Student: The target is a NUDIX hydrolase from Aliagarivorans, and the binder is a nanobody.

Target sequence: MKPTHVMIIPVREVAQGSQRVVQICLITSRASGEWLVPKGWREQRAADRAQAEREAFEEAGLLGKVIPMNRSAKLKAVKKGKKRHCKLYLMDVQQELERWPEQHQRQRQWVPIDQLHQHLSSKQLTKLVRKYAA

Starting nanobody: QVQLQESGGGLVQPGGSLRLSCAASGSVSNILAMGWYRQVPGKERELVATITRDGVKLFADSARGRFTISRGNAKNTVYLQMNNLKPEDTAVYYCWSVVDRGPDGETWGQGTQVTVSS

The two are predicted to dock like this:
């Protein structure tokens, strides 16, 4: 079955003492309040990368370089298990805006990649992120 | 040290059109996105439209389908074409830009008044 959604995983690297820590930006779902990454219904297959960039900006207030993962994943909501088949992208985040389109509808947080499993319900997505973003 | 100069505001009747322009100067090679926000007195600035360095266009729901955003070729100039204007579009429109990483990433223009009234 073809992907029905586009999803983007925002990534940054920050200093924490003498170490560099990779962090993932999560936002809350408007419907369930669960933590996830920016996503939306696929609009046009040829425009997936542009849509991924738009979702990160609109939902999380993030701008940066969009990198294809050349993968898809099925995302399962913890409390009501509907699967979404998502085409995956990464963003190397270059700016985080104070004001963004959905800031009053969503919360935003940065999570160290080694703690990602504590926030995301999808084990498949967690494994993919740890493999390709680390 | 990006500087923004906008123009094109004014008074129009409902259903009318306006074209705003914004020219960026200074350290323009680092700009990630340019566009417009608007502000009604007593409210927060809100997004109207943005165009990213890669040419991706982003619109608020209220602007989608009525407004278009475009970039000049050899100039760091961005245009907002506003069609079918409504009284609720009345606001000060600010050109906005954001640069690649750094402490002062956002820059705002001086603002241009758009008034939609009969």
């Amino acid at each position: 079955m073809k992907p029905t959604h586009v999803m983007i995983i925002p990534v940054r690297e920050v200093a924490q003492g003498s170490q560099r820590v990779v962090q993932i930006c999560l936002i809350t779902s408007r419907a369930s309040g669960e933590w996830l990454v920016p996503k939306g219904w696929r609009e046009q297959r040829a425009a997936d990368r542009a849509q991924a960039e738009r979702e990160a900006f609109e939902e999380a207030g993030l701008l940066g370089k969009v990198i294809p993962m050349n993968r898809s994943a099925k995302l399962k909501a913890v409390k009501k298990g509907k699967k979404r088949h998502c085409k995956l992208y990464l963003m190397d985040v270059q700016q985080e805006l104070e004001r963004w389109p959905e800031q009053h509808q969503r919360q935003r947080q940065w999570v160290p990649i080694d703690q990602l499993h504590q926030h995301l319900s999808s084990k498949q997505l967690t494994k993919l992120v740890r493999k390709y973003a680390a | 040290q990006v500087q923004l100069q906008e123009s094109g505001g004014g008074l129009v009747q409902p259903g009318g059109s306006l074209r705003l322009s914004c020219a960026a100067s200074g350290s323009v090679s680092n700009i990630l996105a340019m566009g417009w926000y608007r502000q009604v007195p007593g409210k927060e600035r809100e997004l109207v439209a943005t165009i990213t360095r890669d040419g991706v266009k982003l619109f608020a729901d209220s602007a989608r389908g009525r407004f278009t955003i475009s970039r000049g070729n050899a100039k760091n100039t961005v245009y907002l074409q506003m069609n079918n204007l409504k009284p609720e579009d009345t606001a000060v429109y600010y050109c906005w830009s954001v640069v690649d990483r750094g402490p002062d990433g956002e820059t705002w223009g001086q603002g241009t008044q758009v008034t939609v009234s009969s």

Where is the site?

Tutor: It spans the target's helical residues Ala50, Glu53, Arg54, Phe57 and Glu58, strand residues Leu63, Gln94 and Gln95, and loop residues Leu97, Glu98, Arg99 and Pro101. Numbering is sequential along each chain, with no antibody scheme. All structures and outcomes here come from computation, not experiment.

Student: What does Asp100→Ala do in the binder's CDR3?

Tutor: The starting design has no reliable placement, so the aspartate's contacts are unknown. The mutant comes out ahead in the prediction and becomes the running best. Ala100 grazes target Gln94 and Gln95, where a small, uncharged side chain may be easier to accommodate.

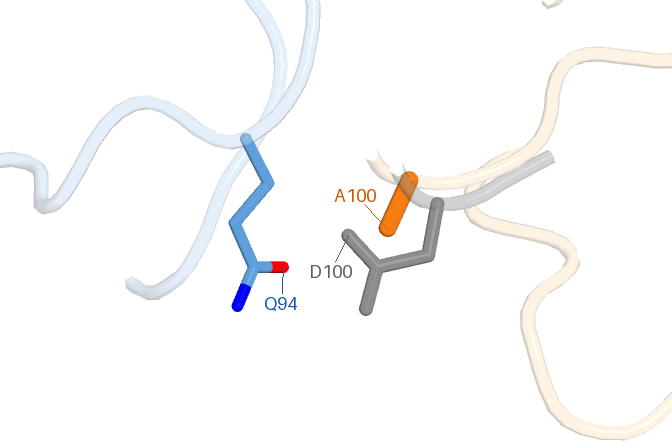
Asp100→Ala beside target Gln94, with the old side chain gray, the new one orange and the target's residues blue. Throughout, dashed lines are the polar contacts of just the one model drawn; some don't hold up in repeat predictions, and the text doesn't count them.

Student: In CDR2, Asp54 sits near the like charge of target Glu53. What about Asp54→Leu?

Tutor: It underperforms badly in silico and has no dependable pose. Removing a repulsion sounds attractive, and the contacts don't explain the loss.

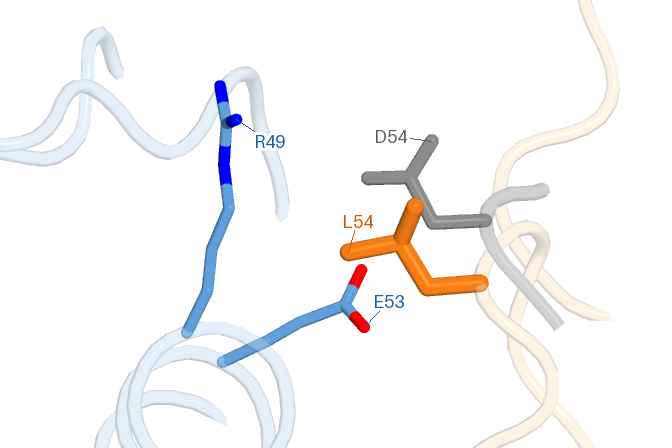
Asp54→Leu with target Arg49 and Glu53.

Student: CDR3's Val99 makes a backbone hydrogen bond to target Gln95. How does Val99→Phe fare?

Tutor: It is a poorer predicted binder than the running best, with an uncertain placement. Valine's branched side chain favors an extended backbone, so it may help position that bond.

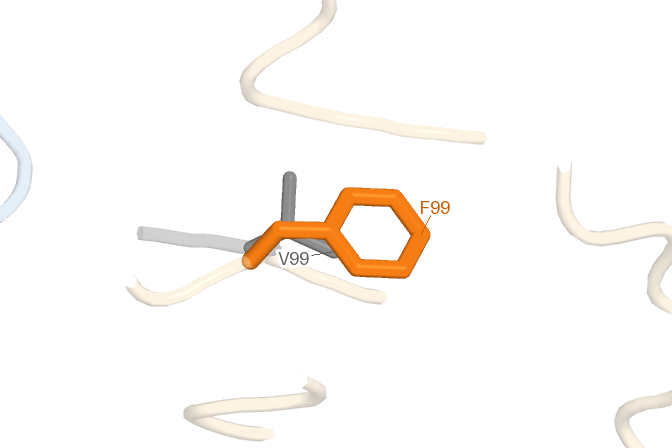
Val99→Phe, with no target residue near enough to draw.

Student: What about Leu32→Val in CDR1 with Val98→Ser in CDR3? Leu32 rests against target Leu63 and Gln94, and Val98 against target Gln95 and Leu97.

Tutor: The modelled interface deteriorates sharply, leaving no trustworthy pose. Both mutations remove nonpolar surface that probably covers the target's leucines, though their effects can't be separated.

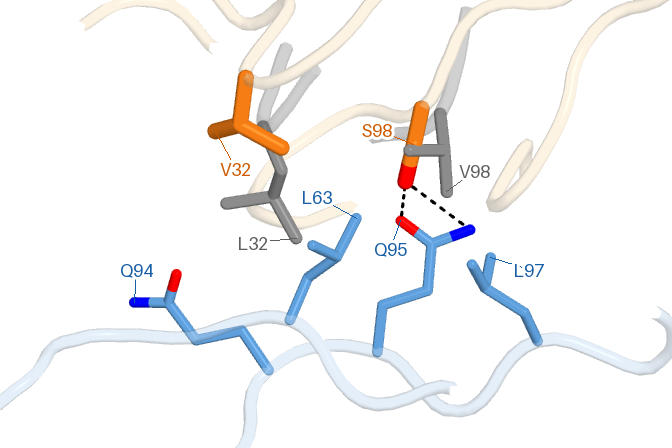
Leu32→Val and Val98→Ser with target Leu63, Gln94, Gln95 and Leu97.

Student: Binder Ala100 only brushes target Gln94 and Gln95. What happens with Ala100→Leu?

Tutor: That is expected to hurt greatly, and the binder loses its defined position. With alanine favored over both aspartate and leucine, space here may be tight.

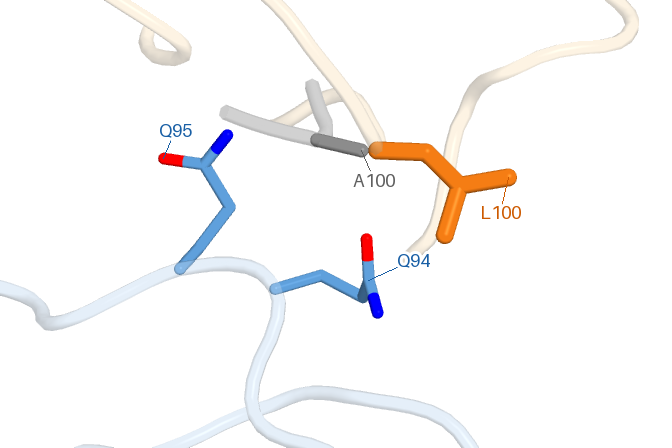
Ala100→Leu with target Gln94 and Gln95.

Student: And Asp54→Ser with Arg101→Phe? Binder Asp54 neighbors target Glu53. CDR3's Arg101 forms a salt bridge with target Asp92 and lies against target Gln94, their backbones hydrogen-bonded.

Tutor: This design comes out far behind in the prediction, without a credible pose. Losing the salt bridge could matter, but so could replacing Asp54, and neither mutation is tested alone.

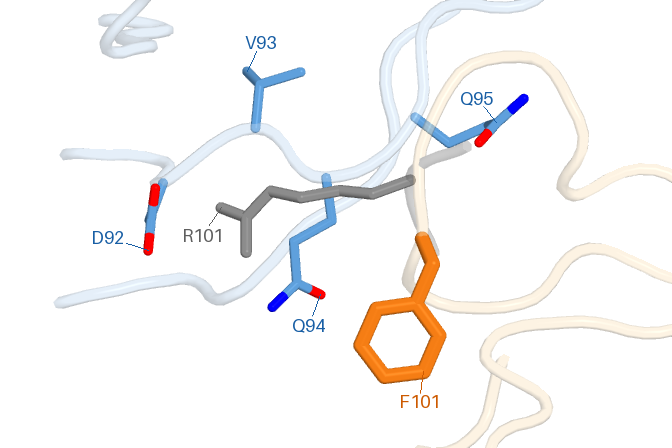
Arg101→Phe with target Asp92, Val93, Gln94 and Gln95.

Student: In CDR3, Trp96 contacts target Phe57 and Leu97, while Val99 bonds to target Gln95. What do Trp96→Leu and Val99→Leu do together?

Tutor: They underperform in silico, and the placement becomes unreliable. Leucine may cover that hydrophobic patch less fully than the broad tryptophan ring, or the loss of valine may unsettle the backbone.

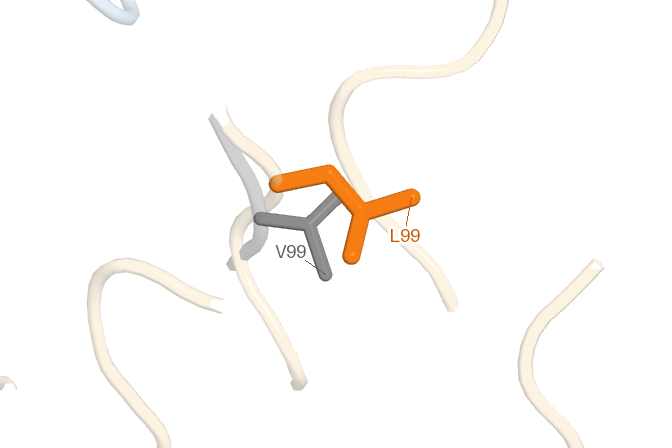
Val99→Leu, with no target residue within drawing range.

Student: What about Leu32→His, where the binder meets target Leu63 and Gln94?

Tutor: It is a much poorer predicted binder, with no clear pose. A polar, rigid imidazole is probably a poor substitute for leucine against the target's nonpolar Leu63.

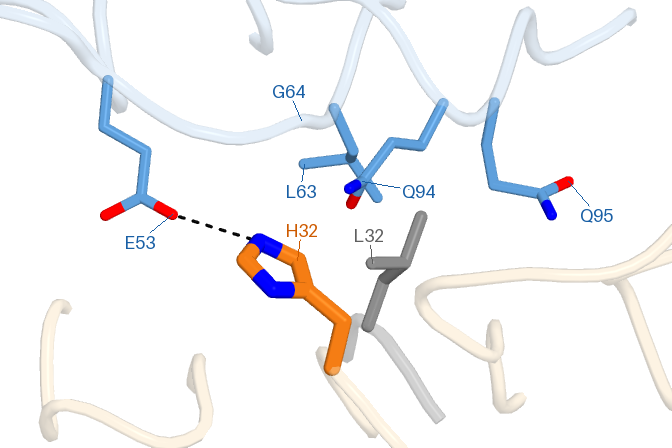
Leu32→His with target Glu53, Leu63, Gln94 and Gln95.

Student: CDR2's Val56 nestles against Ala50, Glu53 and Arg54 on the target's helix. How does Val56→Leu do?

Tutor: The modelled interface deteriorates, and no firm pose emerges. The longer side chain may not fit so close to the helix.

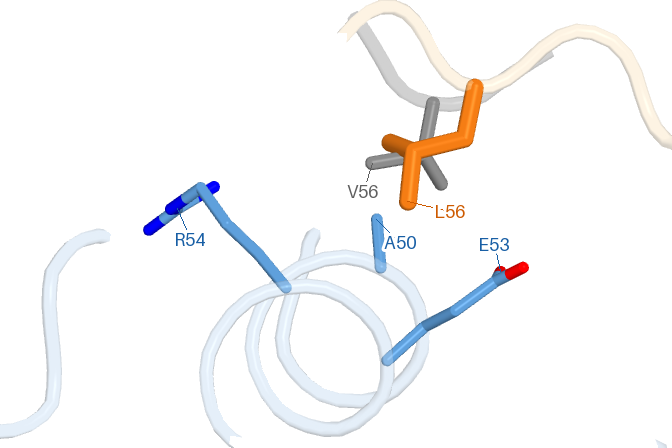
Val56→Leu with target Ala50, Glu53 and Arg54.

Student: And Val56→Thr, replacing the same valine against those helix residues?

Tutor: It comes out about level, so the running best keeps valine. Thr56 hydrogen-bonds to target Glu53. Threonine has nearly valine's shape, which suggests that size matters more here than polarity.

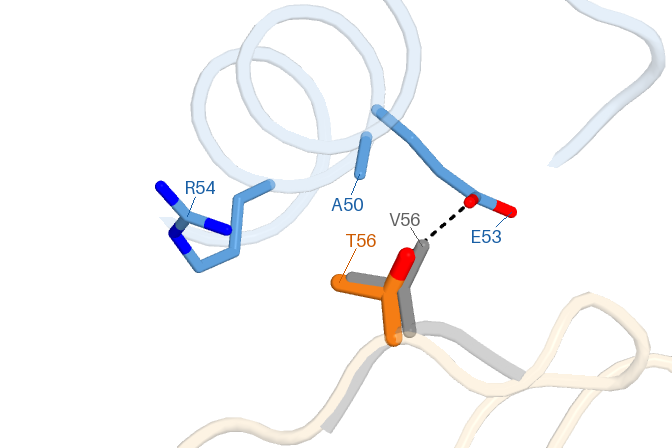
Val56→Thr with target Ala50, Glu53 and Arg54.

Student: CDR1's Ala33 lightly touches target Leu63. What if Ala33→Leu comes with Val99→Thr, at the backbone bond to target Gln95?

Tutor: The pair is expected to hurt, and its placement is doubtful. Leucine may crowd the target, but every design replacing Val99 has fallen behind, so either mutation could be responsible. The running best still carries only Asp100→Ala.

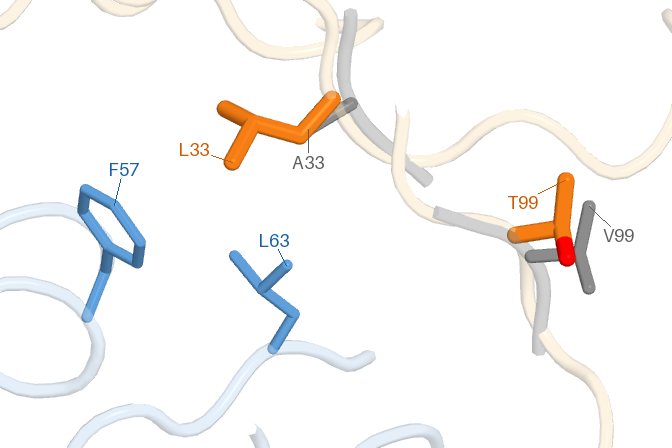
Ala33→Leu and Val99→Thr with target Phe57 and Leu63.

Student: What does Arg101→Tyr do? The binder's arginine has that salt bridge to target Asp92, plus packing and a backbone bond with target Gln94.

Tutor: The modelled interface improves, making this the running best. Tyr101 keeps both interactions with Gln94 and adds another hydrogen bond to it. Elsewhere, binder Val98 now meets target Leu63, and binder Gly102 makes a backbone hydrogen bond to target Gln95. The salt bridge appears dispensable, perhaps because the loop now sits more snugly.

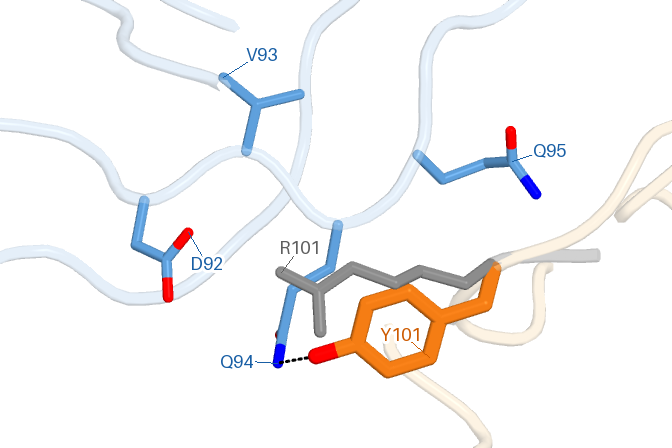
Arg101→Tyr with target Asp92, Val93, Gln94 and Gln95.

Student: How about Leu58→Trp with Tyr101→Asn? CDR2's Leu58 lies on target Arg54, Phe57 and Glu58, and Tyr101 has those contacts with target Gln94.

Tutor: This design outperforms the running best by a wide margin in silico and replaces it. Trp58 keeps leucine's contacts, reaches target Pro101 and hydrogen-bonds to target Glu58. Asn101 retains only the backbone bond to Gln94. Binder Leu47 and Asp54 gain packing against target Phe57 and Glu53, respectively, while binder Trp96 leaves Phe57 and binder Glu44 loses a hydrogen bond to target His104.

Tryptophan's large ring and NH donor plausibly suit this partly nonpolar, partly charged surface, but the mutations arrive together, so neither can take the credit.

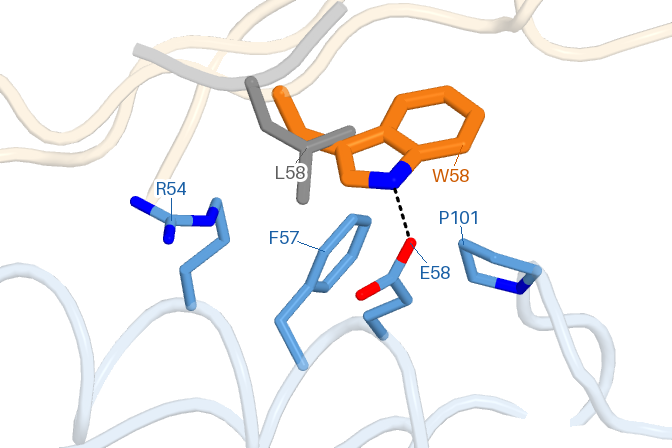
Leu58→Trp with target Arg54, Phe57, Glu58 and Pro101.

Student: CDR3's Gly102 bonds through its backbone to target Gln95. What comes of Gly102→Tyr?

Tutor: The prediction is essentially unchanged, and glycine stays. Tyr102 keeps the backbone bond, while binder Leu32 gains contact with target Gln95 and binder Val98 loses it with target Leu63. The ring seems to find no partner.

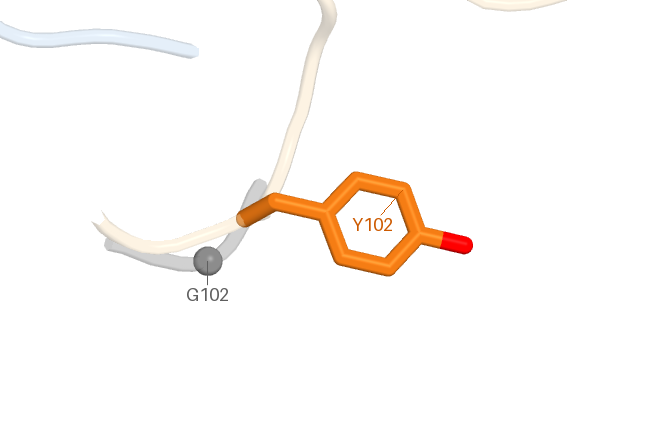
Gly102→Tyr, with no target residue close enough to show.

Student: CDR3's Glu106 leans on target Leu97. What about Glu106→Phe?

Tutor: It falls far behind in the prediction, with no convincing pose. Phenylalanine might seem a natural partner for leucine, so that contact doesn't explain the result.

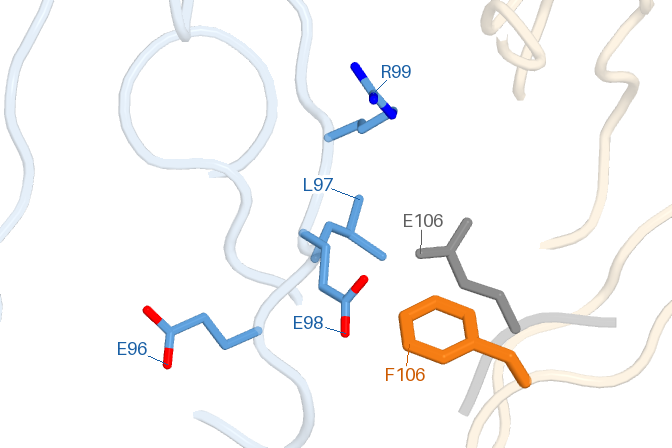
Glu106→Phe with target Glu96, Leu97, Glu98 and Arg99.

Student: Which design is best overall?

Tutor: The one carrying Leu58→Trp, Asp100→Ala and Arg101→Asn relative to the start. It is a far better predicted binder than the starting nanobody, and its interface is modelled with confidence.

Final sequence: QVQLQESGGGLVQPGGSLRLSCAASGSVSNILAMGWYRQVPGKERELVATITRDGVKWFADSARGRFTISRGNAKNTVYLQMNNLKPEDTAVYYCWSVVANGPDGETWGQGTQVTVSS

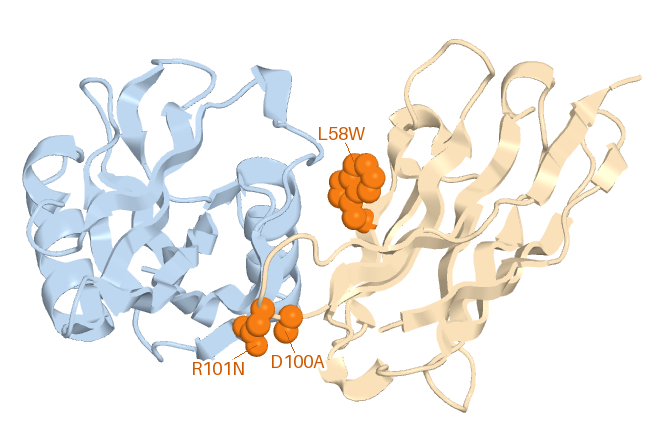
The whole final complex, with the target pale blue, the binder pale orange and side chains that differ from the start as orange spheres.

Student: So what does this target want from a binder?

Tutor: Along the target's helix, the predictions favor a compact, branched residue at binder position 56, valine or threonine. They also favor Trp58, tested only alongside Asn101, spread over target Arg54, Phe57, Glu58 and Pro101. Binder Leu47 and Thr50 help cover Phe57, and binder Thr52 hydrogen-bonds to target Glu53.

Over target Leu63 and Leu97, they favor nonpolar cover from binder Leu32, Ala33, Trp96 and Val98. Beside target Gln94 and Gln95, they favor backbone hydrogen bonds from binder positions 99, 101 and 102, with a small alanine at 100. Position 101 needs no positive charge and accommodates neutral, polar side chains.

The predictions argue against extra bulk at binder positions 56, 99 and 100, and against histidine at 32. They also disfavor leucine for Asp54 and phenylalanine for Glu106, however inviting those swaps look from the contacts alone.